How can an antibody grip a helical surface crowded with lysines? Each lysine carries a positive charge at the end of a flexible hydrocarbon stem, and water already solvates that charge well, so a binder has to repay the cost of displacing the water and restraining the side chain. This was the problem posed by a site on a J domain-containing protein, where lysines lay alongside histidines and a few nonpolar residues.

The target sequence was: MNYYDILGVDENADSESIKKAYKKLAKKHHPDLNPENVKSSEEHFKKINEAYHVLIDDKEREKYDQFGSEYIPRKAPQWQATNVWTGTWDYIR

The starting antibody Fv, with its heavy and light variable domains, was: VH: QVQLQESGAEVMKPGASVKISCKATGYSITSNALEWMKQRPGGGLEYIGEIALIFGTIYYNEKFKGKATFTADTSSNTAYMQLSSLTSEDSAVYYCARDANGLDYWGQGTTLTVSS VL: DIELTQSPATLSVTPGDSVSLSCRASQSVDDYLHWYQQKSHEPPRLLIKYASQLESGIPSRFSGSGSGTDFTLSINSVETEDFGMYFCGQDDDEPDTFGGGTKLEIK

Computed backbone of the complex, before any changes:
């Protein structure tokens, strides 16, 4: 299931349409507004927020459109995130 | 080329139940919420509720709880609404519509006539 | 439930006239207000989304304005194909609700 499906918008939706869809869904699925179903609401809200974060940013959206379900949002540069680094990348799982 | 095709007109007796189908083509019913509306002759539109398969959620307008039941078959890309315990007040045209920043595609409508 | 009140109930005009249709909400719906056209024996058709955004394929003589509680649909130079019913609908808060409609008819 892709980010456009999660927000219920076309793949060609402009940023304003994405923002409107996000605000409607966020209100509907906000955990504070759904106390009887907090756990499922939190899961839905996380999905909605992830989709929005990617699709509202032109650069991240372009990467998402190119890579689809294999897209993973970039982290900070690698030298900052070093537990162990055996290779490379990176940056994308 | 999104299209919603509803089942044909129904004439029913009071107390019966009816199941209206809404087959989607051009998109998956698992992506957008699908809404159901009622329109009585000469009247406005009344929201019955929605099914949002992407979240596994169903909402019924309080007026229609116990009257309407939503189901779907993702393998046939078809949504269903069952109306139970029919009365003459249920005689209306029923629409399914896709929610995509407004109700951008509507079925052609299913006319239900409930008469003794 | 959010009540949408449309006025006038009927608007009789001659082709070429410009008209405005009103929709008033009982509480703010922000701009989550959409306009639909319904001709006889047809399903509604989305005209304007989010108060002012023209839906693809809709003639530019249609426009919408407003936010909060007061909304207007305007038709600049009505054409014969525009006669029919016009509904506003809100999806800001459940349950979704619709106005009672304005009938645009030929004078």
């Amino acid at each position: 299931m892709n980010y456009y499906d999660i927000l219920g918008v076309d793949e060609n939706a402009d940023s304003e349409s994405i923002k409107k869809a996000y605000k409607k869904l966020a209100k509907k699925h906000h955990p504070d507004l759904n106390p009887e179903n907090v756990k499922s609401s939190e899961e839905h809200f996380k999905k909605i927020n992830e989709a929005y974060h990617v699709l509202i940013d032109d650069k991240e959206r372009e990467k998402y459109d190119q890579f689809g379900s294999e897209y993973i949002p970039r982290k900070a540069p690698q030298w900052q995130a070093t537990n162990v680094w055996t290779g490379t990348w990176d940056y994308i799982r | 080329q999104v299209q919603l095709q509803e089942s044909g007109a129904e004439v029913m007796k009071p107390g019966a139940s009816v199941k209206i189908s809404c087959k989607a083509t051009g998109y998956s019913i698992t992506s957008n919420a699908l809404e159901w509306m009622k329109q009585r002759p000469g009247g406005g539109l009344e929201y019955i509720g929605e099914i949002a398969l992407i979240f596994g959620t169903i909402y019924y307008n309080e007026k229609f709880k116990g009257k309407a039941t939503f189901t779907a078959d993702t393998s046939s890309n078809t949504a269903y609404m069952q109306l139970s315990s029919l009365t003459s007040e249920d005689s209306a045209v029923y629409y399914c519509a896709r929610d995509a920043n407004g109700l951008d595609y509507w079925g052609q409508g299913t006319t239900l006539t409930v008469s003794s | 439930d959010i009540e949408l009140t449309q006025s006038p109930a009927t608007l009789s005009v001659t082709p070429g006239d410009s008209v405005s249709l009103s929709c008033r909400a009982s509480q703010s719906v922000d701009d989550y207000l959409h306009w639909y056209q319904q001709k006889s024996h047809e399903p509604p058709r989305l005209l304007i989304k989010y108060a002012s955004q023209l839906e693809s394929g809709i003639p530019s003589r249609f426009s919408g304005s407003g936010s909060g509680t007061d909304f207007t649909l305007s038709i600049n130079s009505v054409e014969t194909e525009d006669f029919g019913m016009y509904f506003c609908g809100q999806d800001d808060d459940e349950p979704d609700t619709f106005g009672g409609g304005t009938k645009l008819e030929i004078k």

All structures here were predicted, and every change in binding was a computer model's assessment of them, with nothing measured. Each step made one replacement in the running best, initially the starting design. Residues are numbered sequentially along each chain, and those marked heavy or light belong to the antibody.

## Step 1: Heavy Ala100

Proline in place of heavy Ala100 scored below the starting design. The alanine, in CDR-H3, only grazed target Gly8, and the variant could not be placed reliably on the target. Proline restricts the backbone and removes an amide hydrogen, so it may have distorted the loop that held neighbouring heavy Asp99 in a salt bridge with target Lys24.

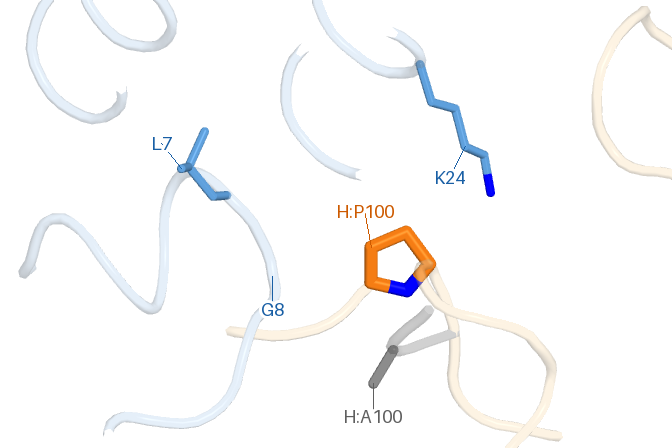
Proline (orange) in place of heavy Ala100 (gray) is overlaid on the earlier pose, with target Leu7, Gly8 and Lys24 in blue. Dashes in these pictures mark polar contacts in a single prediction; the description keeps to bonds found in a majority of the models.

## Step 2: Heavy Phe55

With glutamate in place of heavy Phe55, the design scored far below the running best. This CDR-H2 ring had nestled against target Ile6, His29, His44 and Ile48, while its backbone hydrogen-bonded to His44. No dependable structure emerged for the variant, but trading a broad nonpolar surface for a water-loving carboxylate would probably be costly in such a patch.

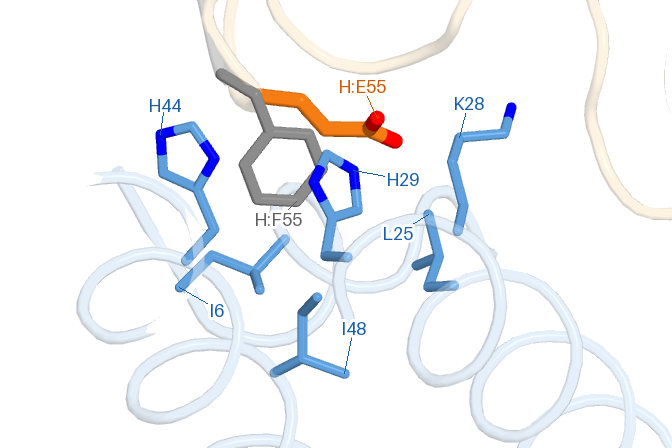
Glutamate in place of heavy Phe55 is superimposed on the earlier pose among target Ile6, His29, His44 and Ile48.

## Step 3: Heavy Ser31

Tyrosine in place of heavy Ser31 scored below the running best. The small CDR-H1 serine had rested against target Asp5. Where the tyrosine would sit remained uncertain, though its ring may have needed more room than this close approach allowed.

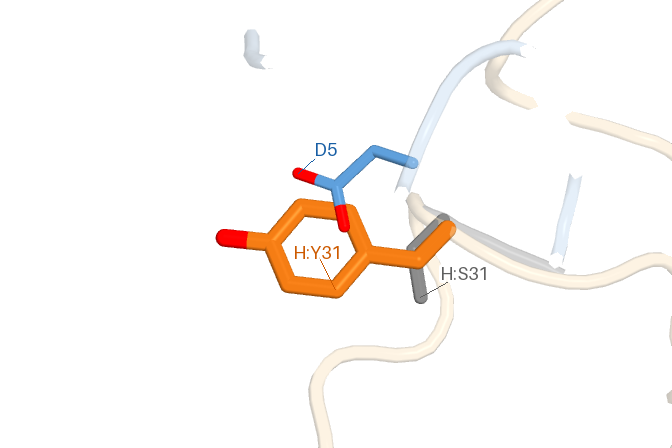
Tyrosine in place of heavy Ser31 is laid over the earlier pose beside target Asp5.

## Step 4: Heavy Glu50

A variant with aspartate in place of heavy Glu50 also scored below the running best. The glutamate, in CDR-H2, had formed a salt bridge with target Lys28. Aspartate keeps the charge but is one methylene shorter, which suggests that reach mattered, although the variant's structure was too uncertain to confirm it.

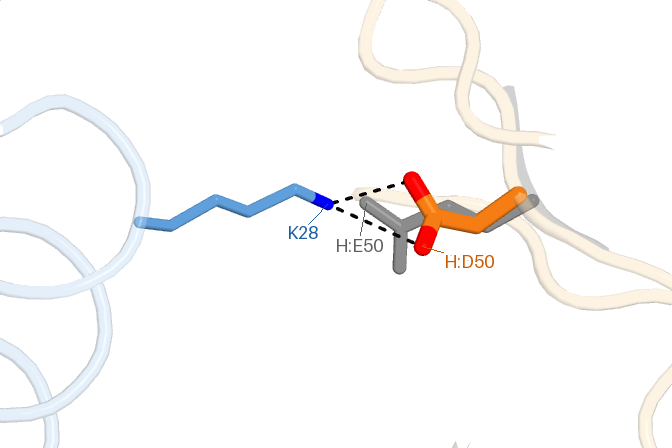
Aspartate in place of heavy Glu50 is shown with target Lys28.

## Step 5: Heavy Phe55

Aspartate in place of heavy Phe55 scored below the running best. The prediction did not settle on an arrangement to replace the ring's contacts with the target's isoleucines and histidines. Both acids had now lost ground here, consistent with a need for nonpolar bulk, though the contacts did not explain why aspartate cost less than glutamate.

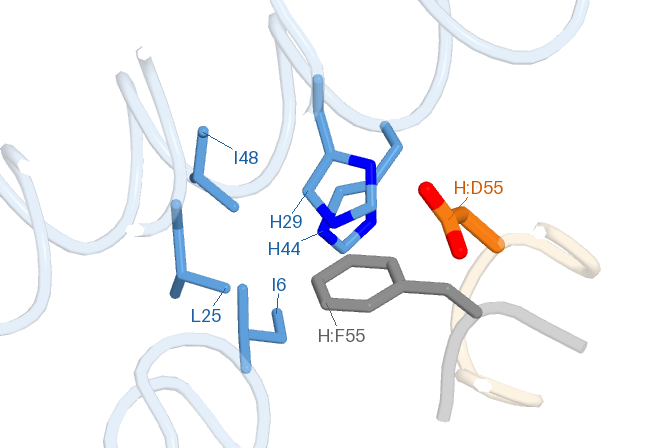
Aspartate in place of heavy Phe55 appears among target Ile6, Leu25, His29, His44 and Ile48.

## Step 6: Light Tyr50

Putting asparagine in place of light Tyr50 left the design scoring below the running best. The CDR-L2 tyrosine had lain against target Lys20, and an aromatic face suits a lysine's hydrocarbon stem. The variant's contacts were unresolved, but a short polar amide presumably offered less of that surface.

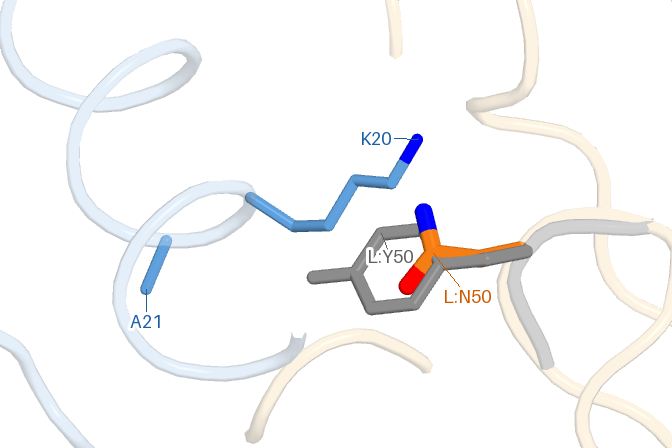
Asparagine in place of light Tyr50 is overlaid on the earlier pose near target Lys20 and Ala21.

## Step 7: Heavy Arg98

Serine in place of heavy Arg98 scored below the running best. The arginine had no persistent contact with the target and the variant had no trustworthy placement, so contacts did not explain the loss. Removing a positive charge might seem helpful opposite so many lysines, but an arginine at the base of CDR-H3 often supports the loop's shape and may have done so here.

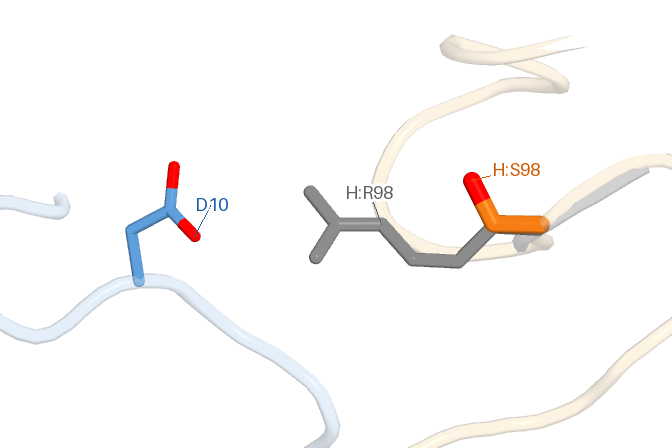
Serine in place of heavy Arg98 is superimposed on the earlier pose, with target Asp10 drawn.

## Step 8: Light Asp92

Tyrosine in place of light Asp92 scored above the starting design, and this variant became the running best. The CDR-L3 aspartate had held target Lys27 through a salt bridge and a backbone hydrogen bond, whereas the tyrosine merely brushed it. Those contacts did not account for the gain. One possibility is that removing an acid eased repulsion within the acidic stretch from light Asp91 to light Glu94.

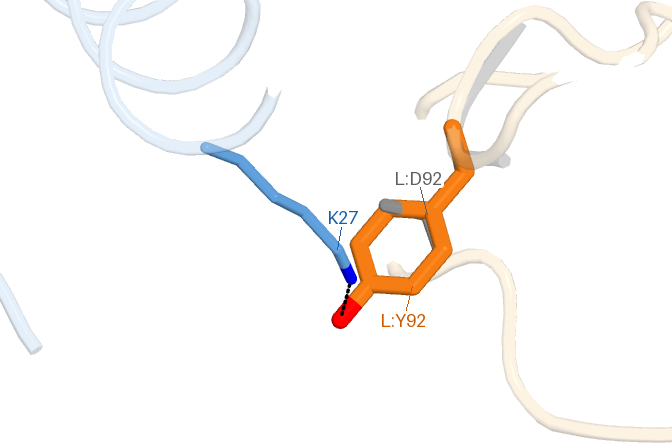
Tyrosine in place of light Asp92 is shown beside target Lys27.

## Step 9: Light Tyr32

With tryptophan in place of light Tyr32, the design scored far below the new running best. The CDR-L1 tyrosine had pressed against target Lys20 and Lys23 and hydrogen-bonded to the Lys20 backbone. The variant yielded no convincing complex, perhaps because the wider indole could not fit so close to the helix.

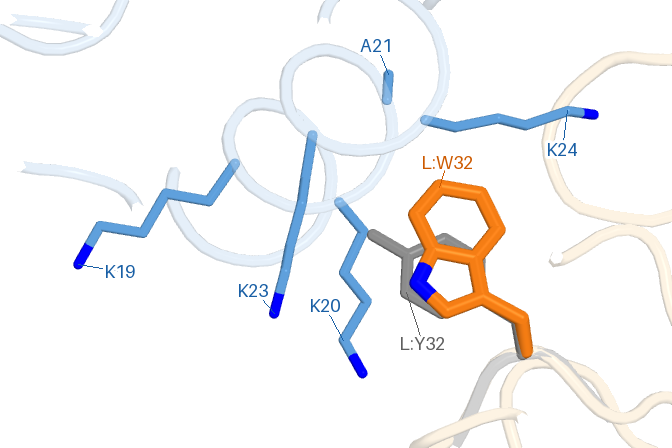
Tryptophan in place of light Tyr32 is laid over the earlier pose near target Lys20, Lys23 and Lys24.

## Step 10: Heavy Ile54

Valine in place of heavy Ile54 scored above the running best and was carried forward with light Tyr92. In CDR-H2, the isoleucine had touched target Met1, Asp5 and Ile6. Valine, shorter by a carbon, kept the nonpolar partners and no longer met Asp5. The trim may have relieved crowding or left that target carboxylate better exposed to water.

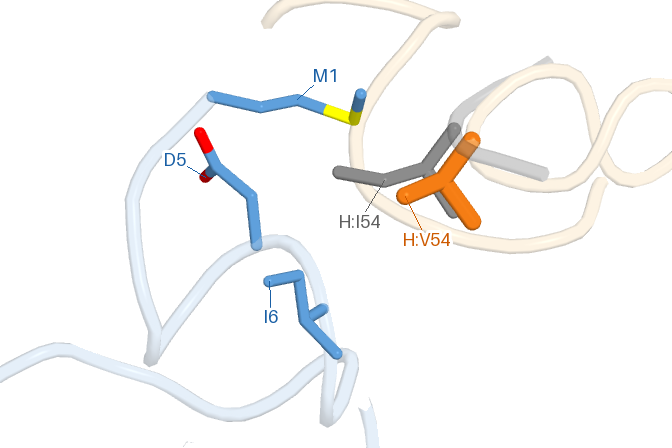
Valine in place of heavy Ile54 appears with target Met1, Asp5 and Ile6.

## Step 11: Light Tyr32

Phenylalanine in place of light Tyr32 scored about level with the running best, so the tyrosine stayed. Without the hydroxyl, the hydrogen bond to the target Lys20 backbone disappeared, and the ring leaned on target Lys23 and Lys24 instead of Lys20. Light Tyr92 also settled against target Lys27. The new packing may have offset the lost bond, and the contrast with tryptophan suggested that ring size mattered more than the hydroxyl.

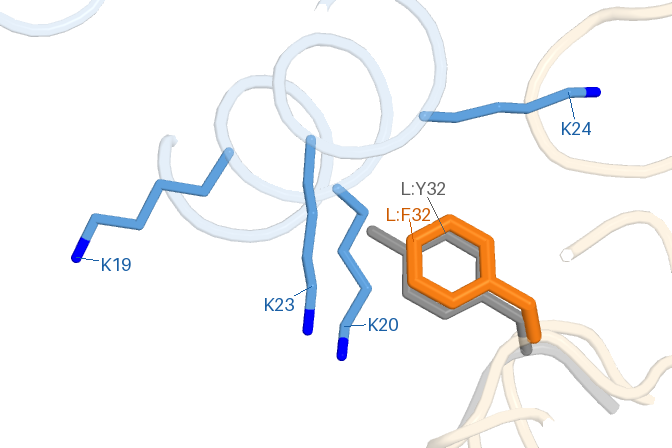
Phenylalanine in place of light Tyr32 is shown with target Lys19, Lys20, Lys23 and Lys24.

## Step 12: Heavy Asn101

The variant with tyrosine in place of heavy Asn101 scored far below the running best. This CDR-H3 asparagine had skimmed target Val9, Ser17, Lys20 and Ala21, while the variant's position could not be established. Faint contacts can look like a cavity waiting to be filled, but here they more likely outlined a space too tight for a ring.

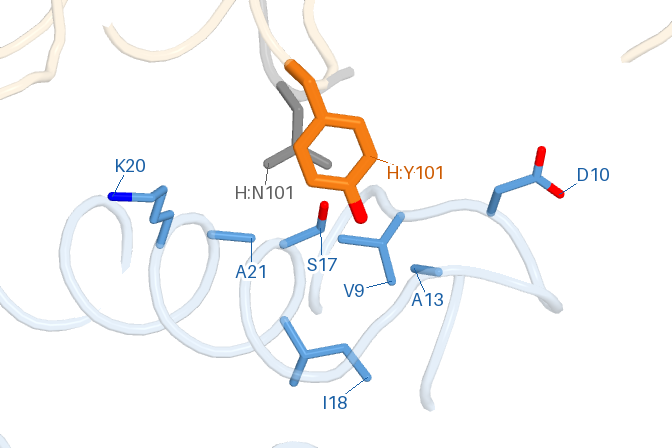
Tyrosine in place of heavy Asn101 is overlaid on the earlier pose among target Val9, Ser17, Lys20 and Ala21.

## Step 13: Light Asp91

Tyrosine in place of light Asp91 scored far below the running best. The aspartate had both lain against target Lys24 and paired with its charge, and no reliable complex was predicted without it. Loss of that salt bridge, added bulk or both could have been responsible. The same replacement had helped at light position 92, so adjacent acids in one loop need not be equally dispensable.

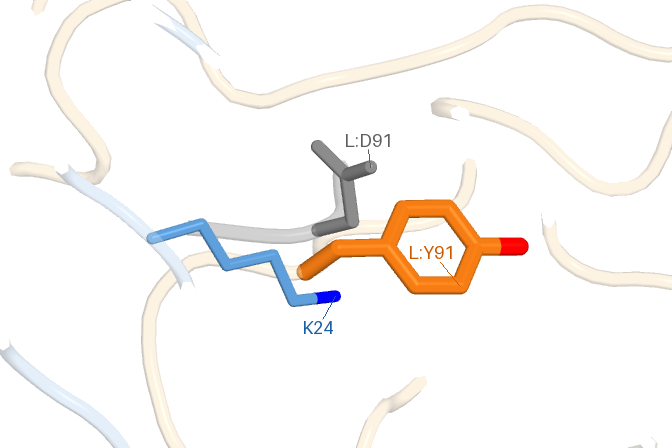
Tyrosine in place of light Asp91 is drawn with target Lys24.

## Step 14: Heavy Ala52

With glutamine in place of heavy Ala52, the design scored above the running best, and the replacement joined light Tyr92 and heavy Val54. The CDR-H2 alanine had made no lasting contact, whereas the longer glutamine reached target His29 with a hydrogen bond. Elsewhere, heavy Ser31 went from simply touching target Asp5 to hydrogen-bonding with it. Either new bond could have contributed to the gain.

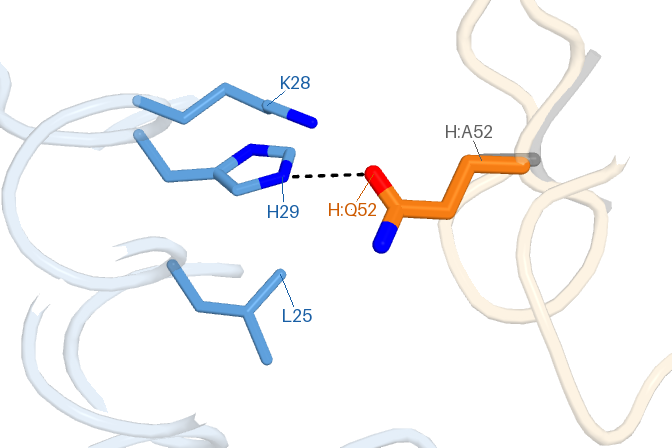
Glutamine in place of heavy Ala52 appears near target Leu25, Lys28 and His29.

## Step 15: Light Glu94

Aspartate in place of light Glu94 scored roughly even with the running best and was not adopted. Both acids formed a salt bridge from CDR-L3 to target Lys28. Shortening the side chain had hurt at heavy Glu50, which faced the same lysine, so the light chain's approach apparently allowed more slack.

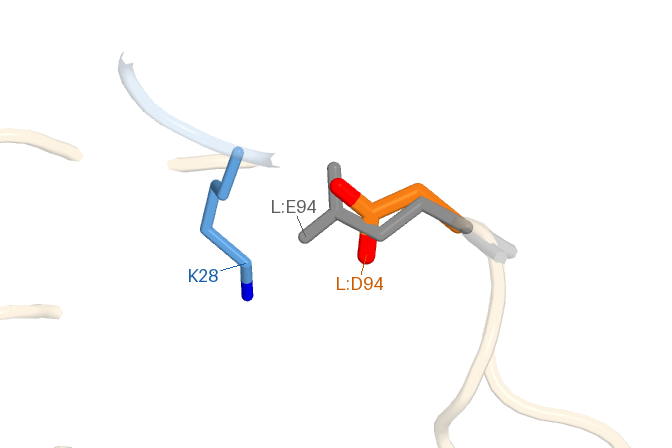
Aspartate in place of light Glu94 is shown beside target Lys28.

## Step 16: Heavy Ser31

Isoleucine in place of heavy Ser31 scored below the running best. The serine's hydrogen bond to target Asp5 gave way to plain packing. A bulkier hydrocarbon was probably a poor neighbour for the carboxylate, screening it from water without supplying a polar partner.

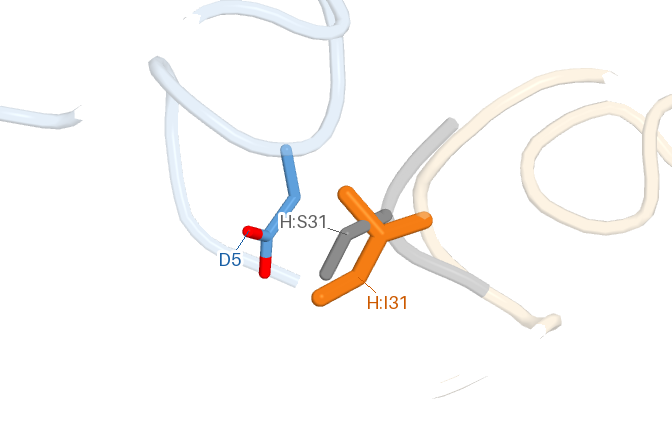
Isoleucine in place of heavy Ser31 is drawn with target Asp5.

## Step 17: Heavy Ser31

Threonine in place of heavy Ser31 likewise scored below the running best. Although it retained a hydroxyl, it only rested against target Asp5, perhaps because its extra methyl group disfavoured the hydrogen-bonding orientation. Tyrosine, isoleucine and threonine are all larger than serine, making limited room a plausible common cause.

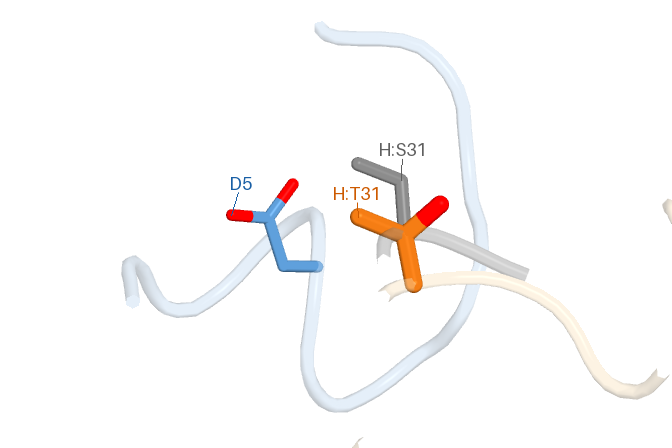
Threonine in place of heavy Ser31 appears next to target Asp5.

## The resulting design

The best design overall combined tyrosine in place of light Asp92, valine in place of heavy Ile54 and glutamine in place of heavy Ala52. It scored far above the start, and its interface was predicted with moderate confidence. In that model, light Tyr92 made a backbone hydrogen bond to target Lys27, and light Asp93 supplied a salt bridge to the same lysine.

Its sequence was: VH: QVQLQESGAEVMKPGASVKISCKATGYSITSNALEWMKQRPGGGLEYIGEIQLVFGTIYYNEKFKGKATFTADTSSNTAYMQLSSLTSEDSAVYYCARDANGLDYWGQGTTLTVSS VL: DIELTQSPATLSVTPGDSVSLSCRASQSVDDYLHWYQQKSHEPPRLLIKYASQLESGIPSRFSGSGSGTDFTLSINSVETEDFGMYFCGQDYDEPDTFGGGTKLEIK

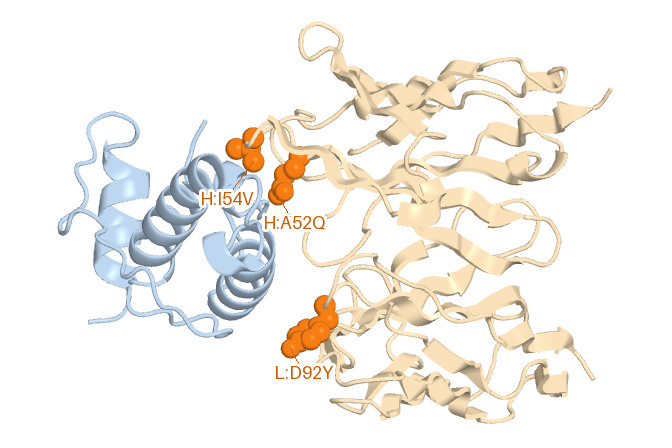
The whole final complex shows the target in pale blue and the antibody in pale orange, with side chains that differ from the start as orange spheres.

## What this target wants from a binder

The predictions favored meeting the target's lysines with both acids and aromatic rings. Light Asp31 paired with Lys20, heavy Asp99 and light Asp91 with Lys24, light Asp93 with Lys27, and heavy Glu50 and light Glu94 with Lys28. The longer acid was preferred at heavy position 50, either served at light 94, and tyrosine outscored the acid at light 92. Light Tyr50 and light Tyr32 lay against target Lys20, with phenylalanine an acceptable alternative at light 32.

Around the target's nonpolar residues and histidines, the predictions favored phenylalanine at heavy 55, compact valine at heavy 54 and a glutamine at heavy 52 that could reach target His29. Small polar residues completed the interface, with heavy Ser31 at target Asp5, heavy Asn32 at the target Gly8 backbone and heavy Asn101 at target Ser17.

For predicted affinity, the replacements to avoid were acids at heavy 55, larger side chains at heavy 31, tyrosine at heavy 101 or light 91, tryptophan at light 32 and asparagine at light 50. Proline at heavy 100 and serine at heavy 98 were also disfavoured, a reminder that residues with little or no target contact can still matter.